# Reading a nanobody interface on a bacterial Hedgehog-domain protein

A methionine on a helix lies in the middle of this site, with side chains from all three of a nanobody's binding loops (CDRs) gathered around it. The target is a bacterial Hedgehog N-terminal signalling domain-containing protein. All structures and binding effects here are predicted by computation, and none is measured.

Target sequence: MLRLKAGVKPKGMQPEILLAIIVARDVCQRLGKECVITSLTDGNHSKNSLHYKGKAVDLRTRDMERGEQAMYRDQMKDRLGDDYDVVLEEDHLHVEFDPK

Starting nanobody: QVQLQESGGGLVQPGGSLRLSCAASGFTFRRYLMSWVRQAPGEGREWVSYITQSGTITYYADSVKGRFTIARDNVKNTLYLLMDSLKSDDTAVYYCARPDDDYLRFFYLEFYLVWGQGTQVTVSS

Structure prediction before any mutation:
Amino acid sequence: MLRLKAGVKPKGMQPEILLAIIVARDVCQRLGKECVITSLTDGNHSKNSLHYKGKAVDLRTRDMERGEQAMYRDQMKDRLGDDYDVVLEEDHLHVEFDPK
Amino acid sequence: QVQLQESGGGLVQPGGSLRLSCAASGFTFRRYLMSWVRQAPGEGREWVSYITQSGTITYYADSVKGRFTIARDNVKNTLYLLMDSLKSDDTAVYYCARPDDDYLRFFYLEFYLVWGQGTQVTVSS
């Protein structure tokens, strides 16, 4: 139920992102979907991306209908609280730890 | 005895407003996402809106977005639907519904295990 997409590198991931992944896995199970991590510290992101600091994760959404994607986002936001930014993007859900 | 009881339905003119309530008992209300679902005469059931467990995040069907507001009170174990700018197409029996303990599939009405008895909303000129 939890997988890494090929090329995803978990090294350097902060504990707060591990917590987000545990929540994501549970939400996906409740949606009846596989939880697939599509990016951690790897990939091509903006220069100042929290991905490179191990403070962000991208999660697959392309196998979900629009309402399922909204539920994924909303459950993640509700469970993680205000220290996390959860953004539904074109082909993934972006979750970052950015305490205020 | 898990129960949901809707109230607040009635007859209203187009453009009018109503506030529906749903009293929950027999389960830990704050643990569940809650939905409103409606059924127009001679039609299948249509999902209307949900609100997350904390009450901070809401989501609406396109047909009601901007006109309806879902809210909850986790102290009073009550779900609400404030309906503004009502149209004849909003005429339906309105149900509050709680999903399965294990699944969050709000599109799939068969996964809602607890339903209220419904309250009739009639919008007519």

Numbering runs sequentially along each chain, without an antibody scheme. The methionine is target M71. The binder's CDR2 faces target D74, Q75 and D78, while CDR3 reaches target R30, L31 and G67. Each mutant carries swaps in the nanobody and is compared with its parent, the incumbent, meaning the best design so far.

## CDR2 and CDR3 along the target helices

Q: Binder T52 and S54 hydrogen-bond to target D78, I57 rests on target D74, K77 and D78, and F107 lies against target G67 and E68. Is combining T52Y, S54R, I57P and F107R likely to harm binding?

A: Yes, likely very harmful. The mutant has no reliable modelled placement, and the start remains the incumbent. Replacing both small hydrogen-bonding side chains and forcing a proline into CDR2 could each contribute, but the effects cannot be separated.

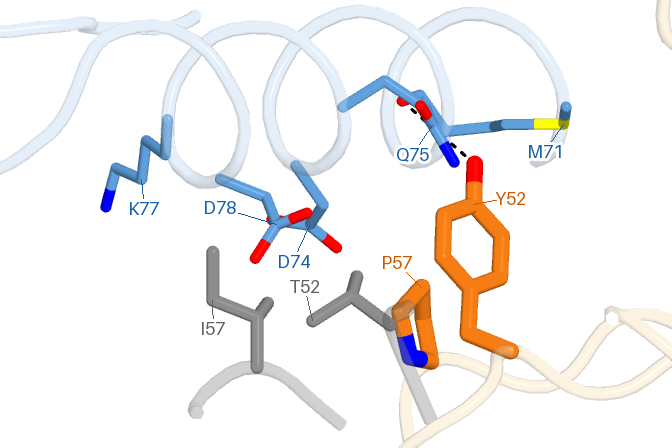
T52Y and I57P near target D74, K77 and D78, with old side chains gray, new ones orange and target residues blue. In every panel, a dashed line is a polar contact in that particular model; only those that persist from model to model count as bonds in the text.

Q: Binder R105 leans on target L31 and hydrogen-bonds to its backbone. Is the R105Y mutant predicted to hold the target as well as before?

A: Yes, about as well, so the incumbent stays. Tyrosine keeps the packing without the hydrogen bond, and binder L104 gains contact with target M71. That bond may be worth little, or the added packing may offset its loss.

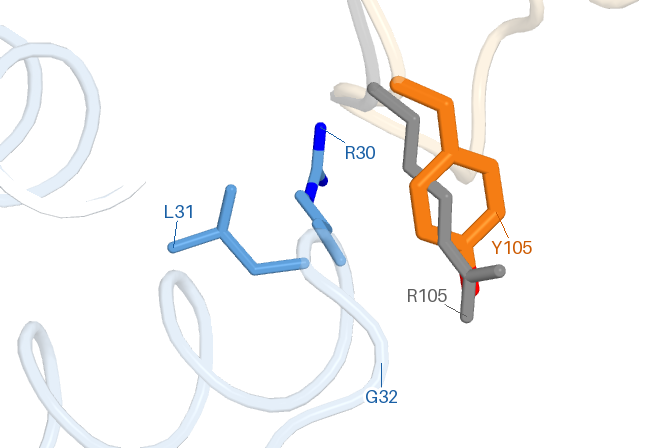
R105Y beside target R30, L31 and G32.

Q: Binder D102 only grazes target R30. Would replacing the incumbent with the D102E mutant improve predicted binding?

A: No, it is a lateral change and is not kept. Glutamate grazes the same arginine, so extra reach with the same charge seems to add nothing.

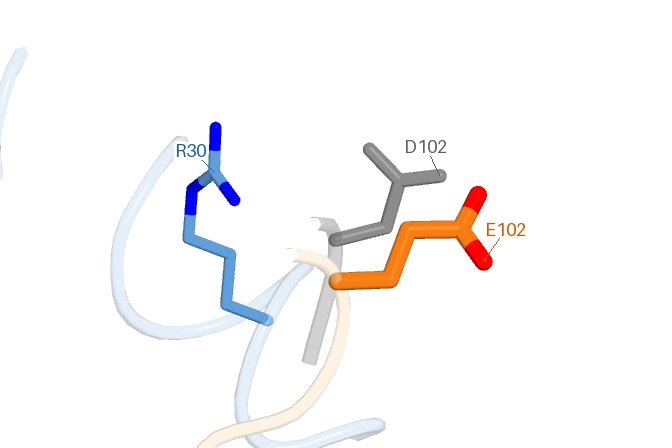
D102E beside target R30.

## CDR2 around target D78

Q: Binder T56 makes only glancing contact with target D78. Is T56R expected to impair binding?

A: No, it improves predicted binding, and this mutant becomes the incumbent. The arginine forms a salt bridge with target D82. Its long, positive side chain probably helps by reaching an acidic loop residue beyond the range of threonine.

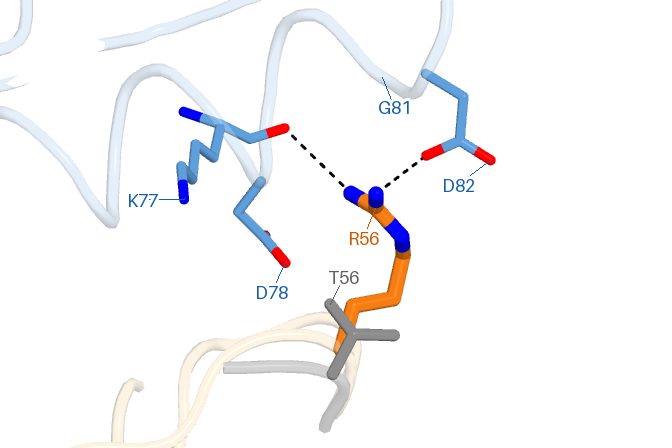
T56R with target K77, D78, G81 and D82.

Q: Binder S54 hydrogen-bonds to target D78 through both backbone and side chain. Is S54I likely to be harmful to binding?

A: Yes, likely harmful, so serine stays. Isoleucine keeps the backbone bond and lies against target D78, but has no hydroxyl to offer. Neighbouring binder backbone groups gain bonds to that aspartate, while binder Y50, T52 and Y59 lose packing on target M71, D74 and A70, respectively. The loop appears to shift at the expense of its wider fit.

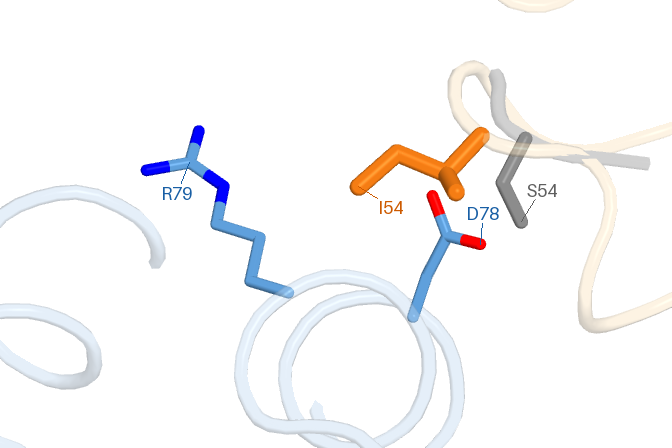
S54I beside target D78 and R79.

Q: Binder Q53 hydrogen-bonds to target Q75. Should the Q53L mutant be expected to hold on as well as the incumbent?

A: No, it is predicted to hold far less well and is dropped. No dependable bound arrangement emerges. Leucine is similar in size but its side chain cannot hydrogen-bond, which suggests that the pairing of the two glutamines matters.

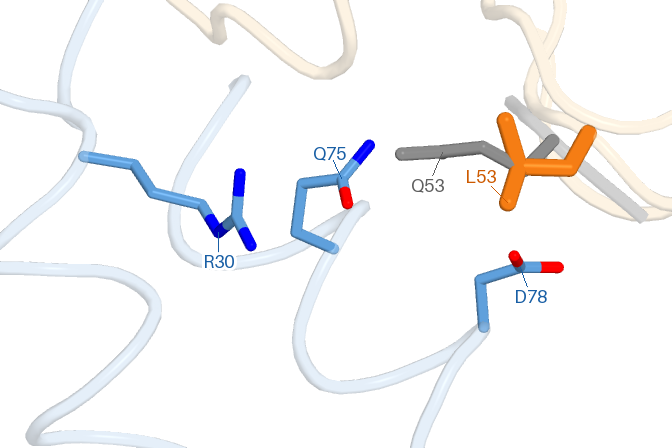
Q53L among target R30, Q75 and D78.

## Both flanks of target M71

Q: Binder G55 has no steady contact, Y59 rests on target A70, and Y103 brushes target R30. Binder L104 bonds backbone to backbone with that arginine and nestles against target R30, M71 and Q75. Would adopting G55T, Y59H, Y103F and L104I together improve predicted binding?

A: No, it is a setback, and the incumbent stands. Binder T55 skims target D78, H59 hydrogen-bonds to target R73 and D74, and T52 loses its packing on target D74. Binder I104 keeps only its backbone bond, while F103 also bonds to the backbone of target R30 and covers target R30, L31, M71 and Q75. CDR3 seems to rearrange, but no single swap can be blamed.

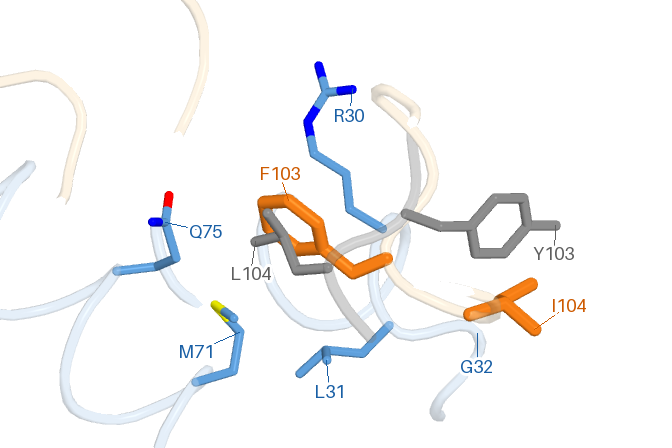
L104I and Y103F near target R30, L31, M71 and Q75, with the old binder laid onto the new pose.

Q: Binder Y50 lies against target M71 and D74 and hydrogen-bonds to the latter. Binder Q53 bonds to target Q75, D102 grazes target R30, and F107 covers target G67. Is the combination of Y50R, Q53K, D102T and F107L predicted to impair binding?

A: Yes, severely, and it is discarded. The mutant cannot be placed on the target with confidence. Losing the tyrosine ring and the glutamine amide is a plausible cause, though neither swap is isolated here.

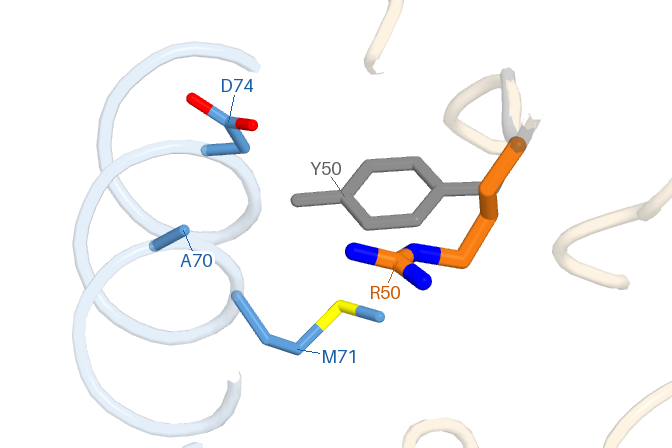
Y50R near target A70, M71 and D74, with the mutant laid onto the earlier design's pose.

Q: Binder F107 sits against target G67. Is F107L alone likely to harm binding?

A: No, likely neutral, and the incumbent is unchanged. Leucine makes no lasting target contact, while binder Y50 gains a hydrogen bond to the backbone of target M71. The phenyl ring appears dispensable, so the previous loss probably involves the other swaps.

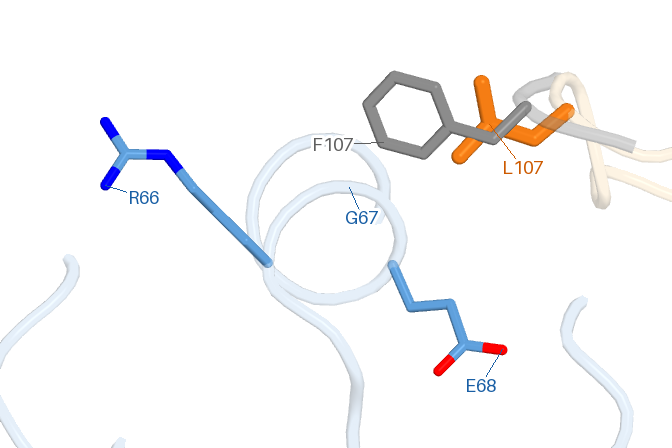
F107L beside target R66, G67 and E68.

## CDR2 along the helix from target A70 to D78

Q: Binder T52 fits against target D74 and D78 and hydrogen-bonds to the latter. Is the T52S mutant predicted to keep the same hold?

A: No, its predicted hold is far weaker, and threonine stays. There is no trustworthy model of the complex. Serine retains the hydroxyl, so the missing methyl group may be needed to fill space or to orient that hydroxyl.

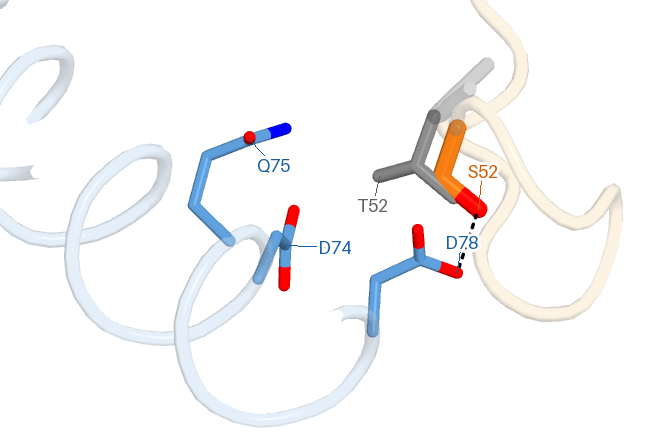
T52S with target D74, Q75 and D78.

Q: Binder S54 engages target D78 with its hydroxyl and its backbone. Would trading the incumbent for the S54G mutant improve computed binding?

A: No, it is a large setback and is not adopted. The mutant finds no convincing position on the target. Like isoleucine, glycine lacks the hydroxyl, and its flexibility may also loosen the turn that presents the backbone to the aspartate.

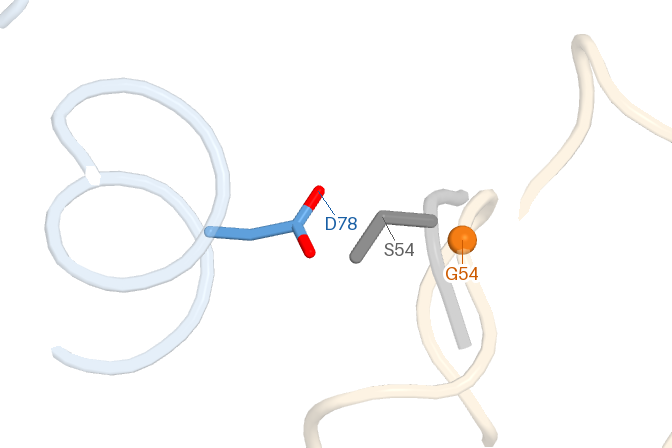
S54G beside target D78.

Q: Binder T52 and Q53 bond to target D78 and Q75, respectively, I57 spans target D74, K77 and D78, and D102 brushes target R30. Are T52S, Q53Y, I57Y and D102R together expected to impair binding?

A: Yes, predicted binding is greatly impaired, and none is carried forward. The bound arrangement is uncertain. T52S causes a large loss alone and could be enough here, so little can be inferred about its companions.

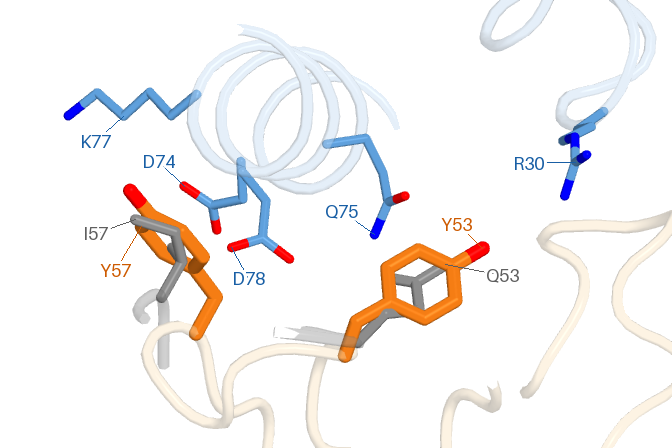
I57Y and Q53Y near target D74, Q75, K77 and D78.

Q: Binder Y59 rests on target A70. Is Y59W likely to hurt binding?

A: Yes, likely harmful, so tyrosine is retained. Tryptophan finds no stable contact, and binder F106 loses its packing on target G67. The larger ring probably fits poorly where tyrosine meets the small alanine.

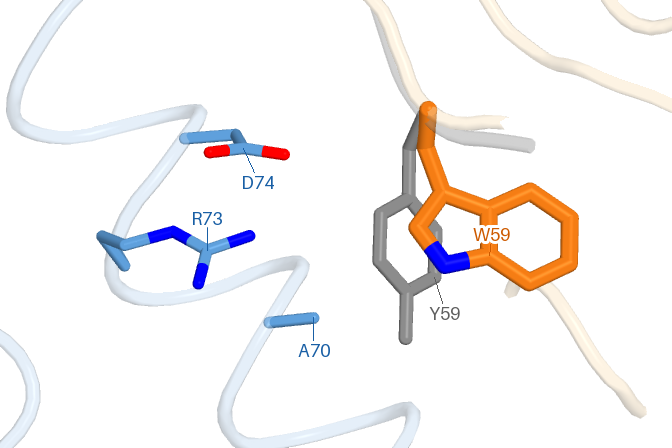
Y59W beside target A70, R73 and D74.

Q: Binder I57 lies across target D74, K77 and D78. Is the I57E mutant predicted to hold on as well as before?

A: Yes, and even better, making it the new incumbent. Glutamate still lies against target D74 and K77, and binder L104 gains packing on target L31. The contacts do not fully explain the gain, since the new negative charge sits close to that of target D74. The positive charge of target K77 may compensate, although no salt bridge is modelled.

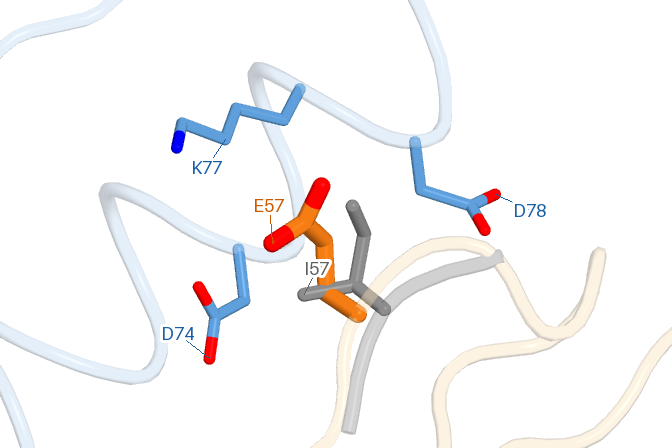
I57E with target D74, K77 and D78.

Q: Binder T52 still touches target D74 and hydrogen-bonds to target D78. Would moving to the T52I mutant improve predicted binding?

A: No, it is a major setback, and the incumbent remains. Isoleucine touches both aspartates but cannot make the hydrogen bond. Binder S54 loses its backbone bond to target D78 and Y50 its packing on target D74, though binder R105 settles onto target L31. Taken with T52S, this suggests that the position needs both the hydroxyl and the branched shape of threonine.

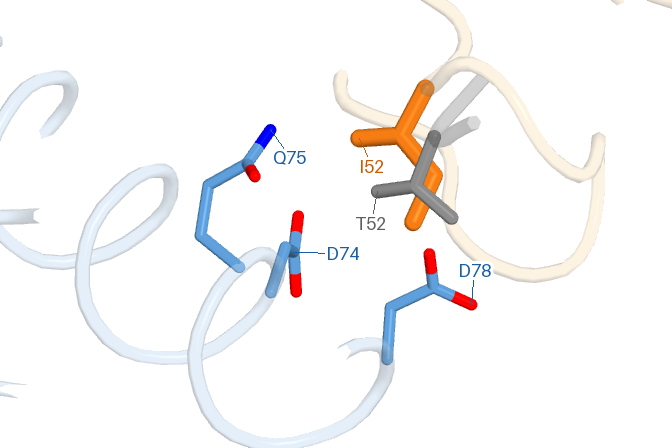
T52I with target D74, Q75 and D78.

## The patch around target L31 and the neighbouring helix

Q: In the incumbent, binder R105 only skims target L31 and G32. Is R105H predicted to impair binding?

A: No, predicted binding is left intact, but the incumbent is not displaced. Histidine lies against target L31 and hydrogen-bonds to its backbone. As with R105Y, changing the contacts with this leucine seems to count for little.

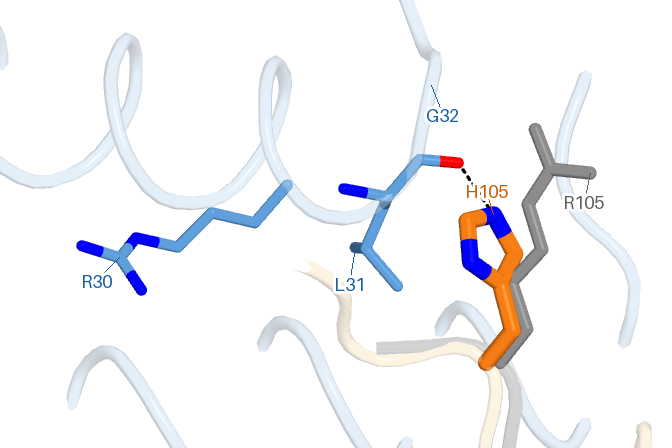
R105H beside target R30, L31 and G32.

Q: Binder D102 grazes target R30, R105 skims target L31 and G32, Y108 brushes target E65, and L113 has no steady contact. Is combining D102R, R105H, Y108R and L113D likely to harm binding?

A: No, likely beneficial, and all four swaps enter the incumbent. Binder H105 bonds to the backbone of target L31 and rests against it, and now also touches and hydrogen-bonds to target E68. Binder R102 only grazes target R30, while R108 and D113 make no steady contact. Since R105H alone is neutral, the gain seems to need at least one companion swap, perhaps acting through loop shape or charge.

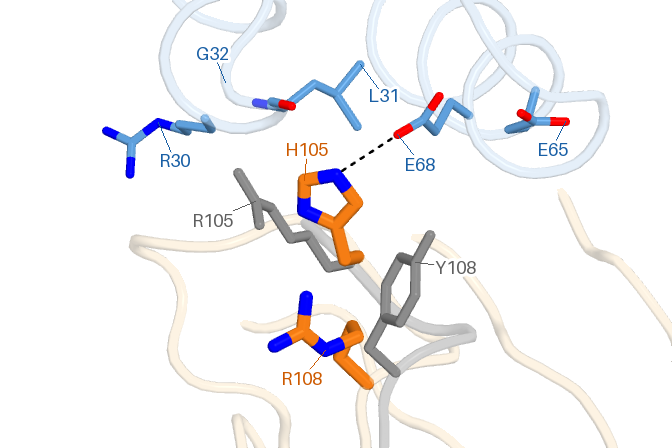
R105H and Y108R near target L31, G32, E65 and E68.

Q: Binder T52 bonds to target D78, Q53 to target Q75, and H105 to target L31 and E68, while E57 rests on target D74 and K77. Is a mutant with T52S, Q53Y, E57Y and H105Y expected to hold on as well?

A: No, its predicted hold is far poorer, and it is set aside. No credible complex is modelled. T52S is again the leading suspect, given its effect alone, though the other swaps may add to the loss.

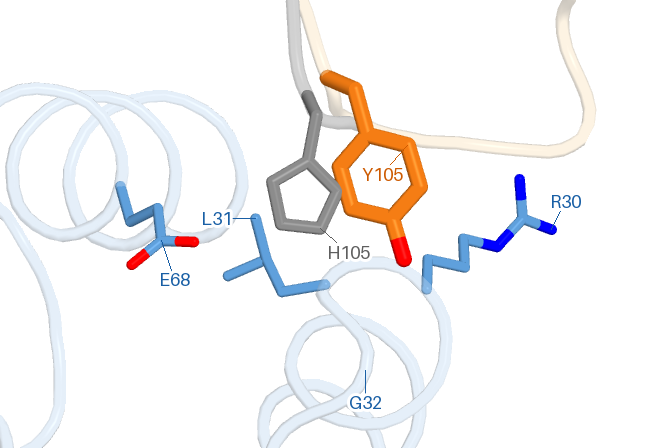
H105Y near target R30, L31, G32 and E68.

## The whole interface

The best design carries T56R, I57E, D102R, R105H, Y108R and L113D. Its predicted binding is far better than that of the start, and its interface is modelled with confidence.

Final nanobody: QVQLQESGGGLVQPGGSLRLSCAASGFTFRRYLMSWVRQAPGEGREWVSYITQSGRETYYADSVKGRFTIARDNVKNTLYLLMDSLKSDDTAVYYCARPDDRYLHFFRLEFYDVWGQGTQVTVSS

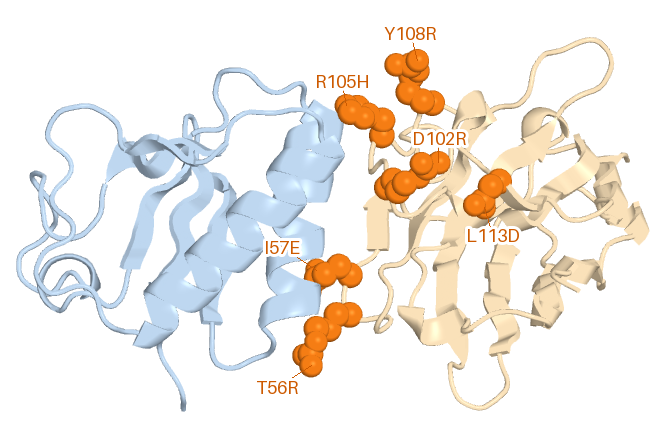
The final complex, with the target pale blue, the binder pale orange and side chains that differ from the start as orange spheres.

The predictions favor a precise, polar CDR2: threonine at binder position 52 and serine at 54 for target D78, and glutamine at 53 for target Q75. Beside these, they favor arginine at 56 to reach target D82, glutamate at 57 near target K77, and tyrosine at 59 on target A70.

Binder L33, Y50, L104 and F106 surround target M71 with nonpolar surface, though none is tested alone, and the CDR3 backbone bonds to target R30. Binder positions 102, 105 and 107 are more tolerant, with histidine at 105 favored as part of the combination with R102, R108 and D113.

The predictions argue against trimming binder T52, removing the hydroxyl at 52 or 54, putting leucine at 53, or enlarging 59 to tryptophan. Around target D78, even a conservative swap can carry a large predicted cost.